# Substitutions in a nanobody against a DUF2200 domain-containing protein

The surface this nanobody covers on its target, a DUF2200 domain-containing protein, is made up of several helical segments and the loops next to them. All the structures and effects described here are computational predictions, assessed at the interface, and none has been measured.

Target sequence: MNKATNHNERIRTMTFASVYPHYVAKIEKKGRTKAELHQVITWLTGYDEADILRHIRENSTFETFFAEATLNPNASLITGVICGYRVEEIEDPLTQQVRYLDKLVDELAKGRKMEKILRAS

Starting nanobody: DVQLVESGGGLVQAGGSLRLSCAASGFTFSDYMMYWGRQAPGKGREWVSFISRSGSIIAYASSVKGRFTISRDNAKNTLYLQMNNLKPEDTALYYCAKGDGGGGLAGEYSWGQGTQVTVSS

Numbering runs sequentially along each chain and follows no antibody scheme. In the starting model, the binder's CDR2 lies along the target from Gln39 to Asp51, with CDR1 beside it. Framework residues meet the target's Glu115 and Leu118, while CDR3 reaches its Asn72 and Pro73.

## Trial 1: Gly103Arg

Gly103, in the binder's CDR3, only grazes the target's Ala69. The Gly103Arg substitution is predicted to boost affinity, and it is carried forward.

The arginine finds no stable partner. In the framework, Ala61 gains contact with the target's Glu115 and Trp47 loses the target's Ala120. The pose may have adjusted, but these contacts do not clearly explain the gain.

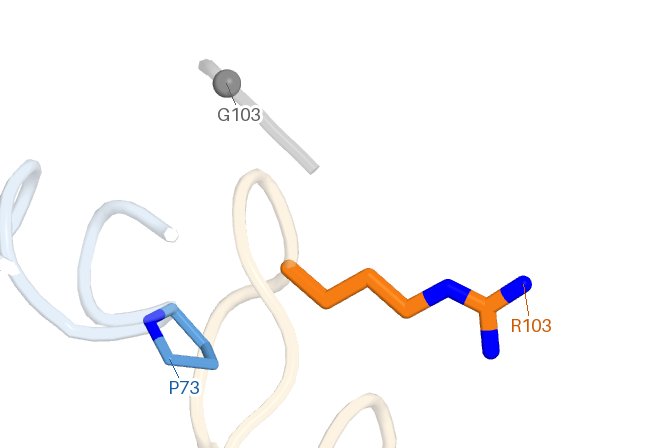
Gly103Arg near the target's Pro73, with the old binder laid onto the new pose, the old residue gray, the new one orange and the target blue. Only one of the repeated predictions is pictured each time, with dashes for its possible hydrogen bonds; the text counts only contacts that most of the models share.

## Trial 2: Tyr109Ile

Tyr109 in CDR3 hydrogen-bonds to the target's Asn72 and rests against Pro73 and Asn74. When Tyr109Ile is modeled, the stability of the complex is essentially unaffected, and tyrosine stays.

Isoleucine keeps only the Pro73 contact, which suggests that the hydrogen bond is dispensable given suitable nonpolar packing.

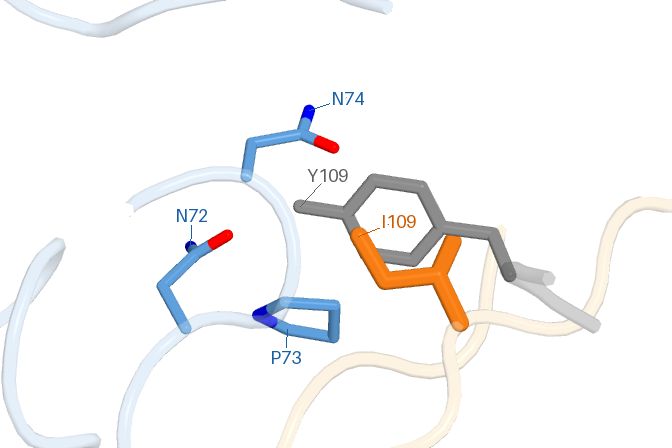
Tyr109Ile beside the target's Asn72, Pro73 and Asn74.

## Trial 3: Arg103Asp

The binder's new Arg103 has no persistent contact with the target. Taken on its own, Arg103Asp appears to strongly disfavor predicted binding.

The variant cannot be placed reliably, so there are no contacts to read. One possibility is that the carboxylate is repelled by acidic target residues such as Glu68.

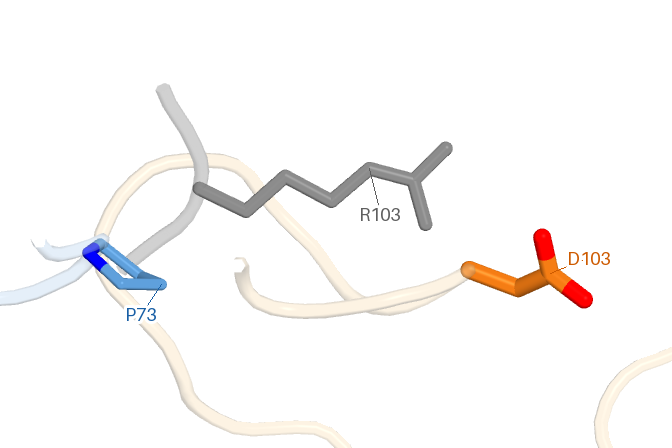
Arg103Asp laid onto the earlier design's pose, near the target's Pro73.

## Trial 4: Phe50Ser

Phe50 in CDR2 sits against the target's Gln39, Thr42, Trp43 and Leu118. Phe50Ser severely compromises predicted affinity.

No trustworthy pose emerges. The ring bridges two separate stretches of the target chain, and a small polar serine would probably leave that largely nonpolar space empty.

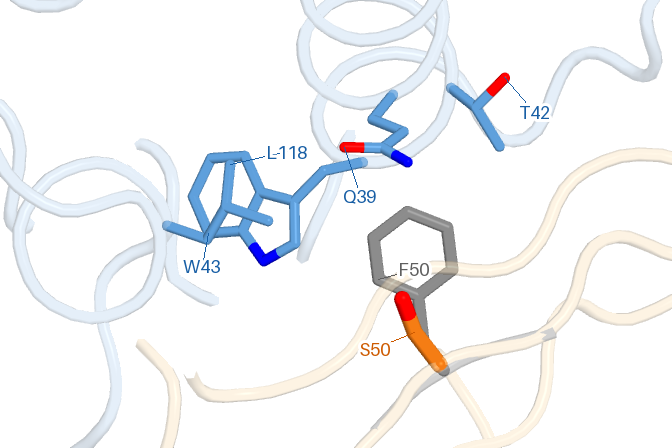
Phe50Ser laid onto the earlier design's pose, with the target's Gln39, Thr42, Trp43 and Leu118.

## Trial 5: Arg103Asn

Arg103, still without a regular partner on the target, is exchanged for a neutral amide. With Arg103Asn, the modeled complex is about as stable as before, so the best design so far keeps arginine.

Asparagine brushes the target's Phe66, Ala67 and Ala69, and the binder's Met33 gains contact with the target's Gly46. A positive charge seems unnecessary at this stage. Since asparagine and aspartate are nearly the same size, the trouble with aspartate is probably its negative charge.

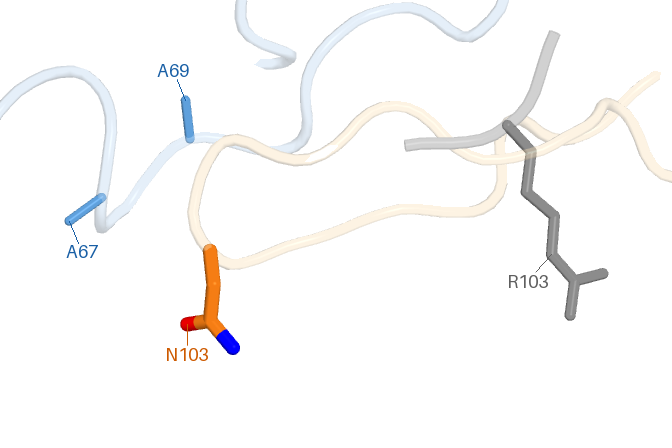
Arg103Asn near the target's Ala67 and Ala69, with the old binder laid onto the new pose.

## Trial 6: Tyr109Leu

Leucine now replaces the CDR3 tyrosine that meets the target's Asn72, Pro73 and Asn74. By itself, Tyr109Leu appears to disfavor binding in the prediction.

Like isoleucine, leucine retains only Pro73, so the contacts do not explain why the two differ. Isoleucine's branching closer to the backbone may suit this position better.

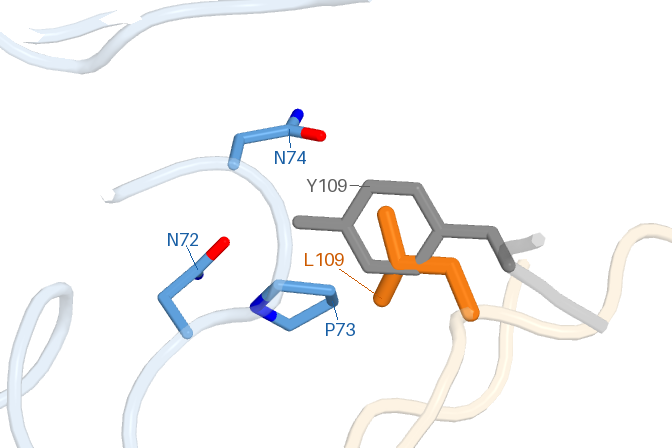
Tyr109Leu beside the target's Asn72, Pro73 and Asn74.

## Trial 7: Asp100Pro

Asp100 in CDR3 makes only glancing contact with the target loop from Thr70 to Pro73. Asp100Pro greatly boosts predicted affinity and joins Arg103 in the best design so far.

Proline settles against the target's Thr70 and Asn72. The backbone of the binder's Gly102 gains a hydrogen bond to Thr70, and its Met33 picks up the target's Gly46. Proline probably steadies this glycine-rich loop in a shape that fits, while removing a charge that has no partner.

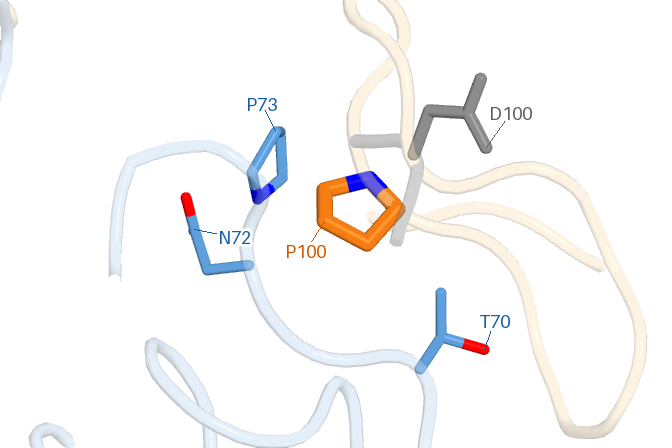
Asp100Pro with the target's Thr70, Asn72 and Pro73.

## Trial 8: Ala59Ile

Ala59 in CDR2 lies against the target's Gln39. When Ala59Ile is modeled, the complex is strongly destabilized.

Isoleucine keeps Gln39 and also reaches the target's Leu118, but the binder's Phe50 loses its own contact with Gln39. The extra bulk seems to crowd a site that is already well filled.

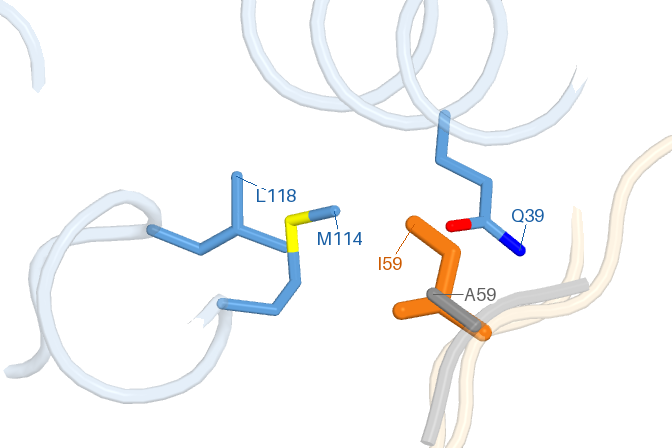
Ala59Ile among the target's Gln39, Met114 and Leu118.

## Trial 9: Gly104Tyr

Gly104 in CDR3 makes no lasting contact with the target. Taken alone, Gly104Tyr is predicted to disfavor binding.

Tyrosine finds no partner either, and the binder's Gly101 and Gly102 both lose their backbone hydrogen bonds to the target's Thr70. Glycine may permit a loop conformation that tyrosine cannot easily adopt.

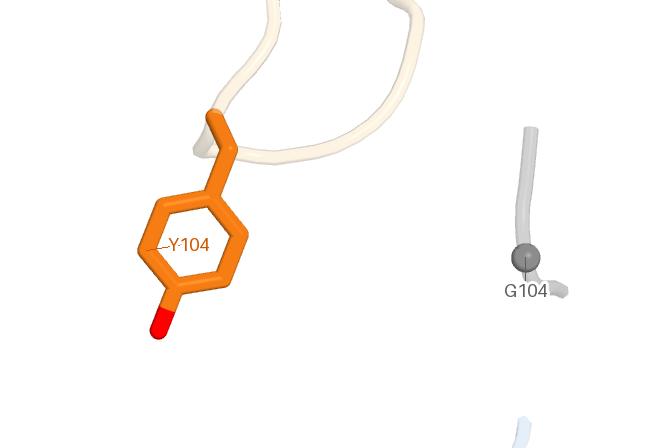
Gly104Tyr, with the old binder laid onto the new pose and no target residue close enough to draw.

## Trial 10: Ile57Lys

Ile57 in CDR2 nestles among the target's His38, Gln39, Thr42 and Glu49. The Ile57Lys substitution is predicted to compromise affinity severely.

The variant has no dependable pose. Although lysine could in principle pair with Glu49, the site more likely needs a compact hydrophobic group against the helix, where burying a charge would be costly.

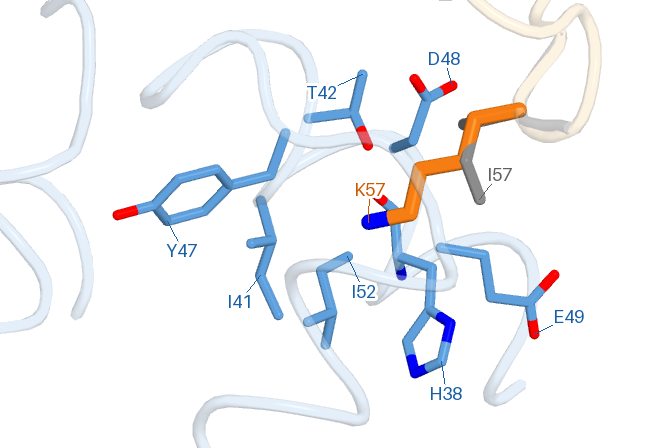
Ile57Lys laid onto the earlier design's pose, with target residues including His38, Thr42 and Glu49.

## Trial 11: Arg53Ser

Arg53 in CDR2 forms salt bridges with the target's Asp48 and Asp51. When Arg53Ser is modeled, the complex becomes much less stable.

Serine hydrogen-bonds to Asp48 but cannot offset the two negative charges, which is probably the main cost. Elsewhere, a backbone hydrogen bond to the target's Thr70 is gained by the binder's Leu105 and lost by its Gly102, and framework Ala61 leaves the target's Glu115.

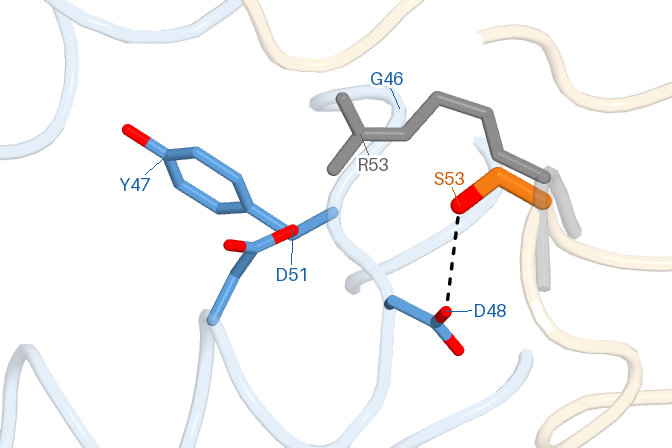
Arg53Ser with the target's Gly46, Tyr47, Asp48 and Asp51.

## Trial 12: Ser52Gly

Ser52 in CDR2 sits against the target's Asp48 and hydrogen-bonds to it. On its own, Ser52Gly appears to weigh heavily against binding in the model.

Glycine hardly reaches Asp48. With no other contact changing, the likely cause is the missing hydroxyl, perhaps compounded by a looser backbone.

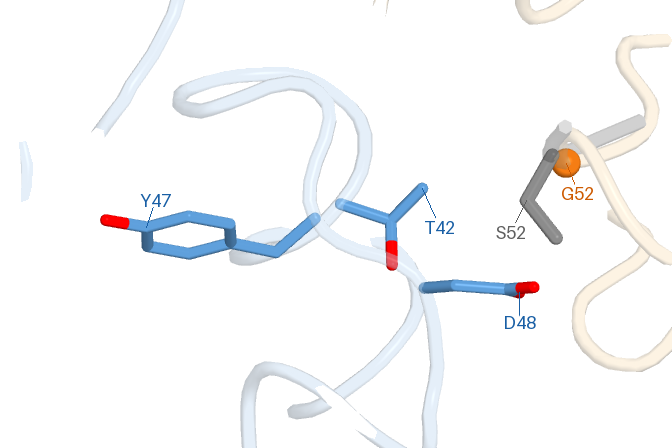
Ser52Gly with the target's Thr42, Tyr47 and Asp48.

## Trial 13: Arg103Gly

With Pro100 in place, the binder's Arg103 now leans on the target's Glu68. Arg103Gly, which restores the starting residue, sharply lowers predicted affinity.

Glycine just skims the target's Thr70, and neighboring Gly102 loses its backbone hydrogen bond to that residue. The gap is wider than in trial 1, suggesting that proline and arginine cooperate in positioning CDR3.

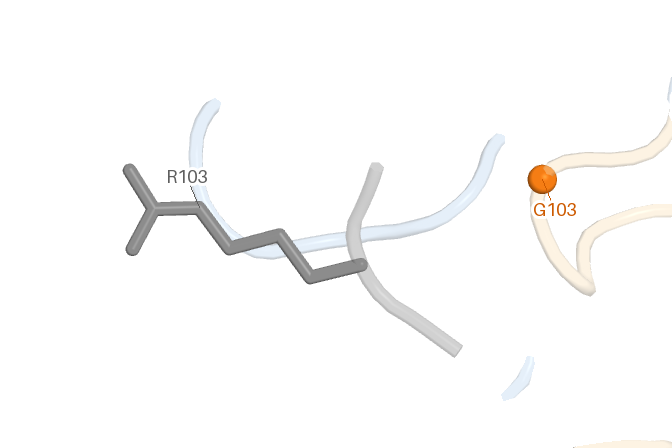
Arg103Gly, with the old binder laid onto the new pose and no target residue near enough to show.

## Trial 14: Ile58Thr

Ile58 in CDR2 hydrogen-bonds through its backbone to the target's Gln39. When Ile58Thr is modeled, the complex is stabilized, and threonine joins Pro100 and Arg103 in the best design so far.

The backbone bond persists and nothing else changes, so the contacts offer no explanation. A smaller, more polar side chain may simply be more comfortable where it has no target surface to cover.

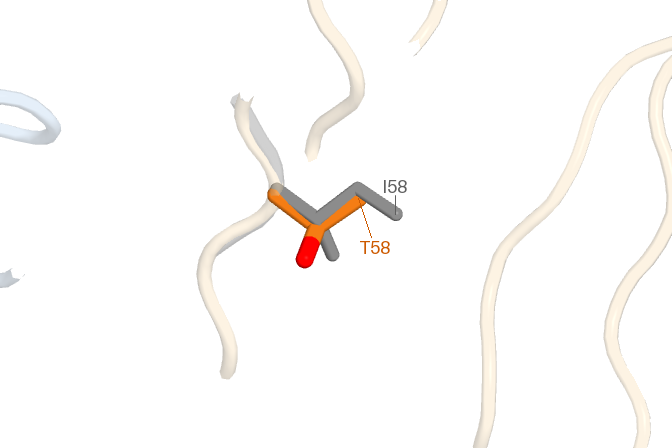
Ile58Thr, with no target residue close enough to draw.

## Trial 15: Met33His

Met33 in CDR1 covers the target's Thr42 and Gly46. In isolation, Met33His appears highly unfavorable for predicted binding.

Histidine touches the same two residues, but the binder loses packing between its Phe50 and the target's Gln39, and between its Ser52 and the target's Asp48. A rigid polar ring probably disturbs neighbors that flexible methionine accommodates.

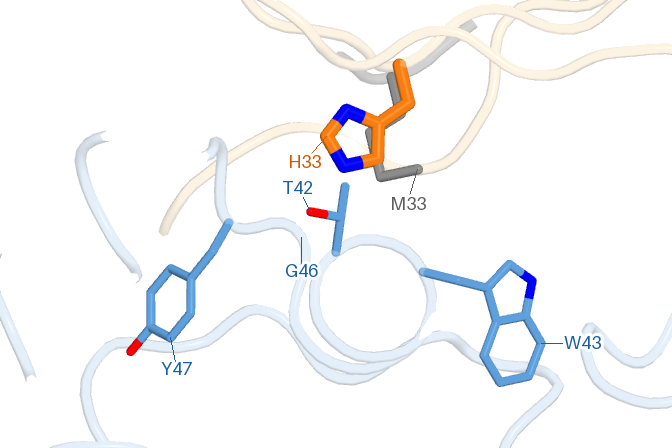
Met33His with the target's Thr42, Trp43, Gly46 and Tyr47.

## Trial 16: Ser56Asp

Ser56 in CDR2 hydrogen-bonds to the target's Asp48 and to the backbone of Glu49. Ser56Asp greatly compromises computed affinity.

Aspartate keeps the bond to Glu49 and lies against that residue, but the hydrogen bond to Asp48 gives way to two closely spaced negative charges. Their repulsion likely outweighs the added packing.

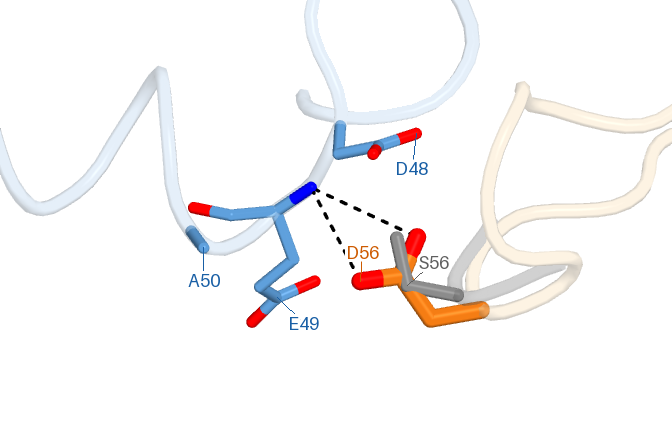
Ser56Asp beside the target's Asp48, Glu49 and Ala50.

## Trial 17: Ser54Asp

Ser54 in CDR2 hydrogen-bonds to the target's Asp48 through both backbone and side chain. With Ser54Asp, the modeled complex is strongly destabilized.

The backbone bond survives and the binder's Arg53 adds another, but the new carboxylate presses against Asp48, and the binder's Ser56 loses its bond there. Repulsion again seems responsible, together with disruption of the serine network.

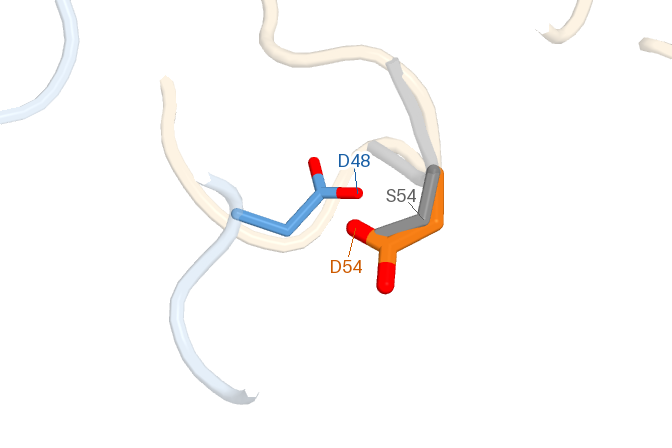
Ser54Asp beside the target's Asp48.

## The final design

The best design overall comes from trial 14 and carries Ile58Thr, Asp100Pro and Gly103Arg. It is predicted to bind far better than the starting nanobody, and its interface is modeled with confidence.

Final nanobody: DVQLVESGGGLVQAGGSLRLSCAASGFTFSDYMMYWGRQAPGKGREWVSFISRSGSITAYASSVKGRFTISRDNAKNTLYLQMNNLKPEDTALYYCAKGPGGRGLAGEYSWGQGTQVTVSS

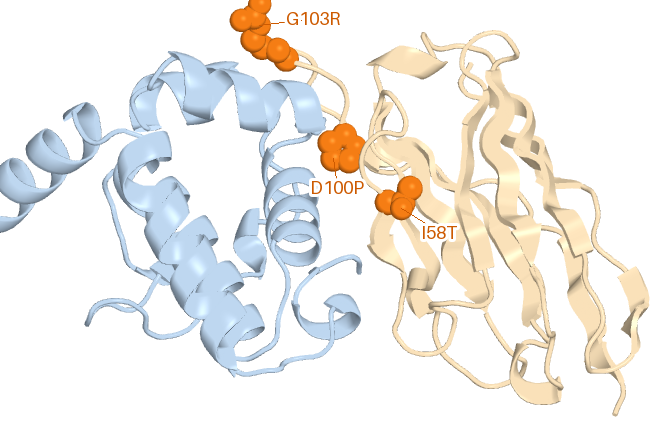
The whole final complex, with the target pale blue, the binder pale orange and the side chains that differ from the start as orange spheres.

## What this target wants from a binder

Around the target's Asp48, the predictions favor small hydrogen-bond donors, supplied by the binder's Ser52, Ser54 and Ser56. They also favor arginine at 53, although its partners vary: in the final model it bonds to the target's Thr70 and Gly46 backbone instead of forming salt bridges.

Against the target helix bearing Gln39 and Thr42, the preference is for closely fitted hydrophobic side chains, namely the binder's Met33, Phe50 and Ile57, with a small alanine at 59. Position 58 makes contact through its backbone and does better with threonine than isoleucine. Framework Trp47, Ala61 and Ser62 cover the region around the target's Glu115, though no trial tests them.

Along the target's Glu68 to Pro73, the models favor a CDR3 with proline at 100, glycine at 104 and arginine at 103, where asparagine is comparable but is tested only without the proline. This arrangement presents the backbone of residues 101 to 103 to the target's Thr70. Binder position 109 accepts tyrosine or isoleucine more readily than leucine.

The predictions argue against negative charge at binder positions 54, 56 and 103, polar or charged replacements at 33, 50 and 57, added bulk at 59 or 104, and trimming the side chains at 52 or 53.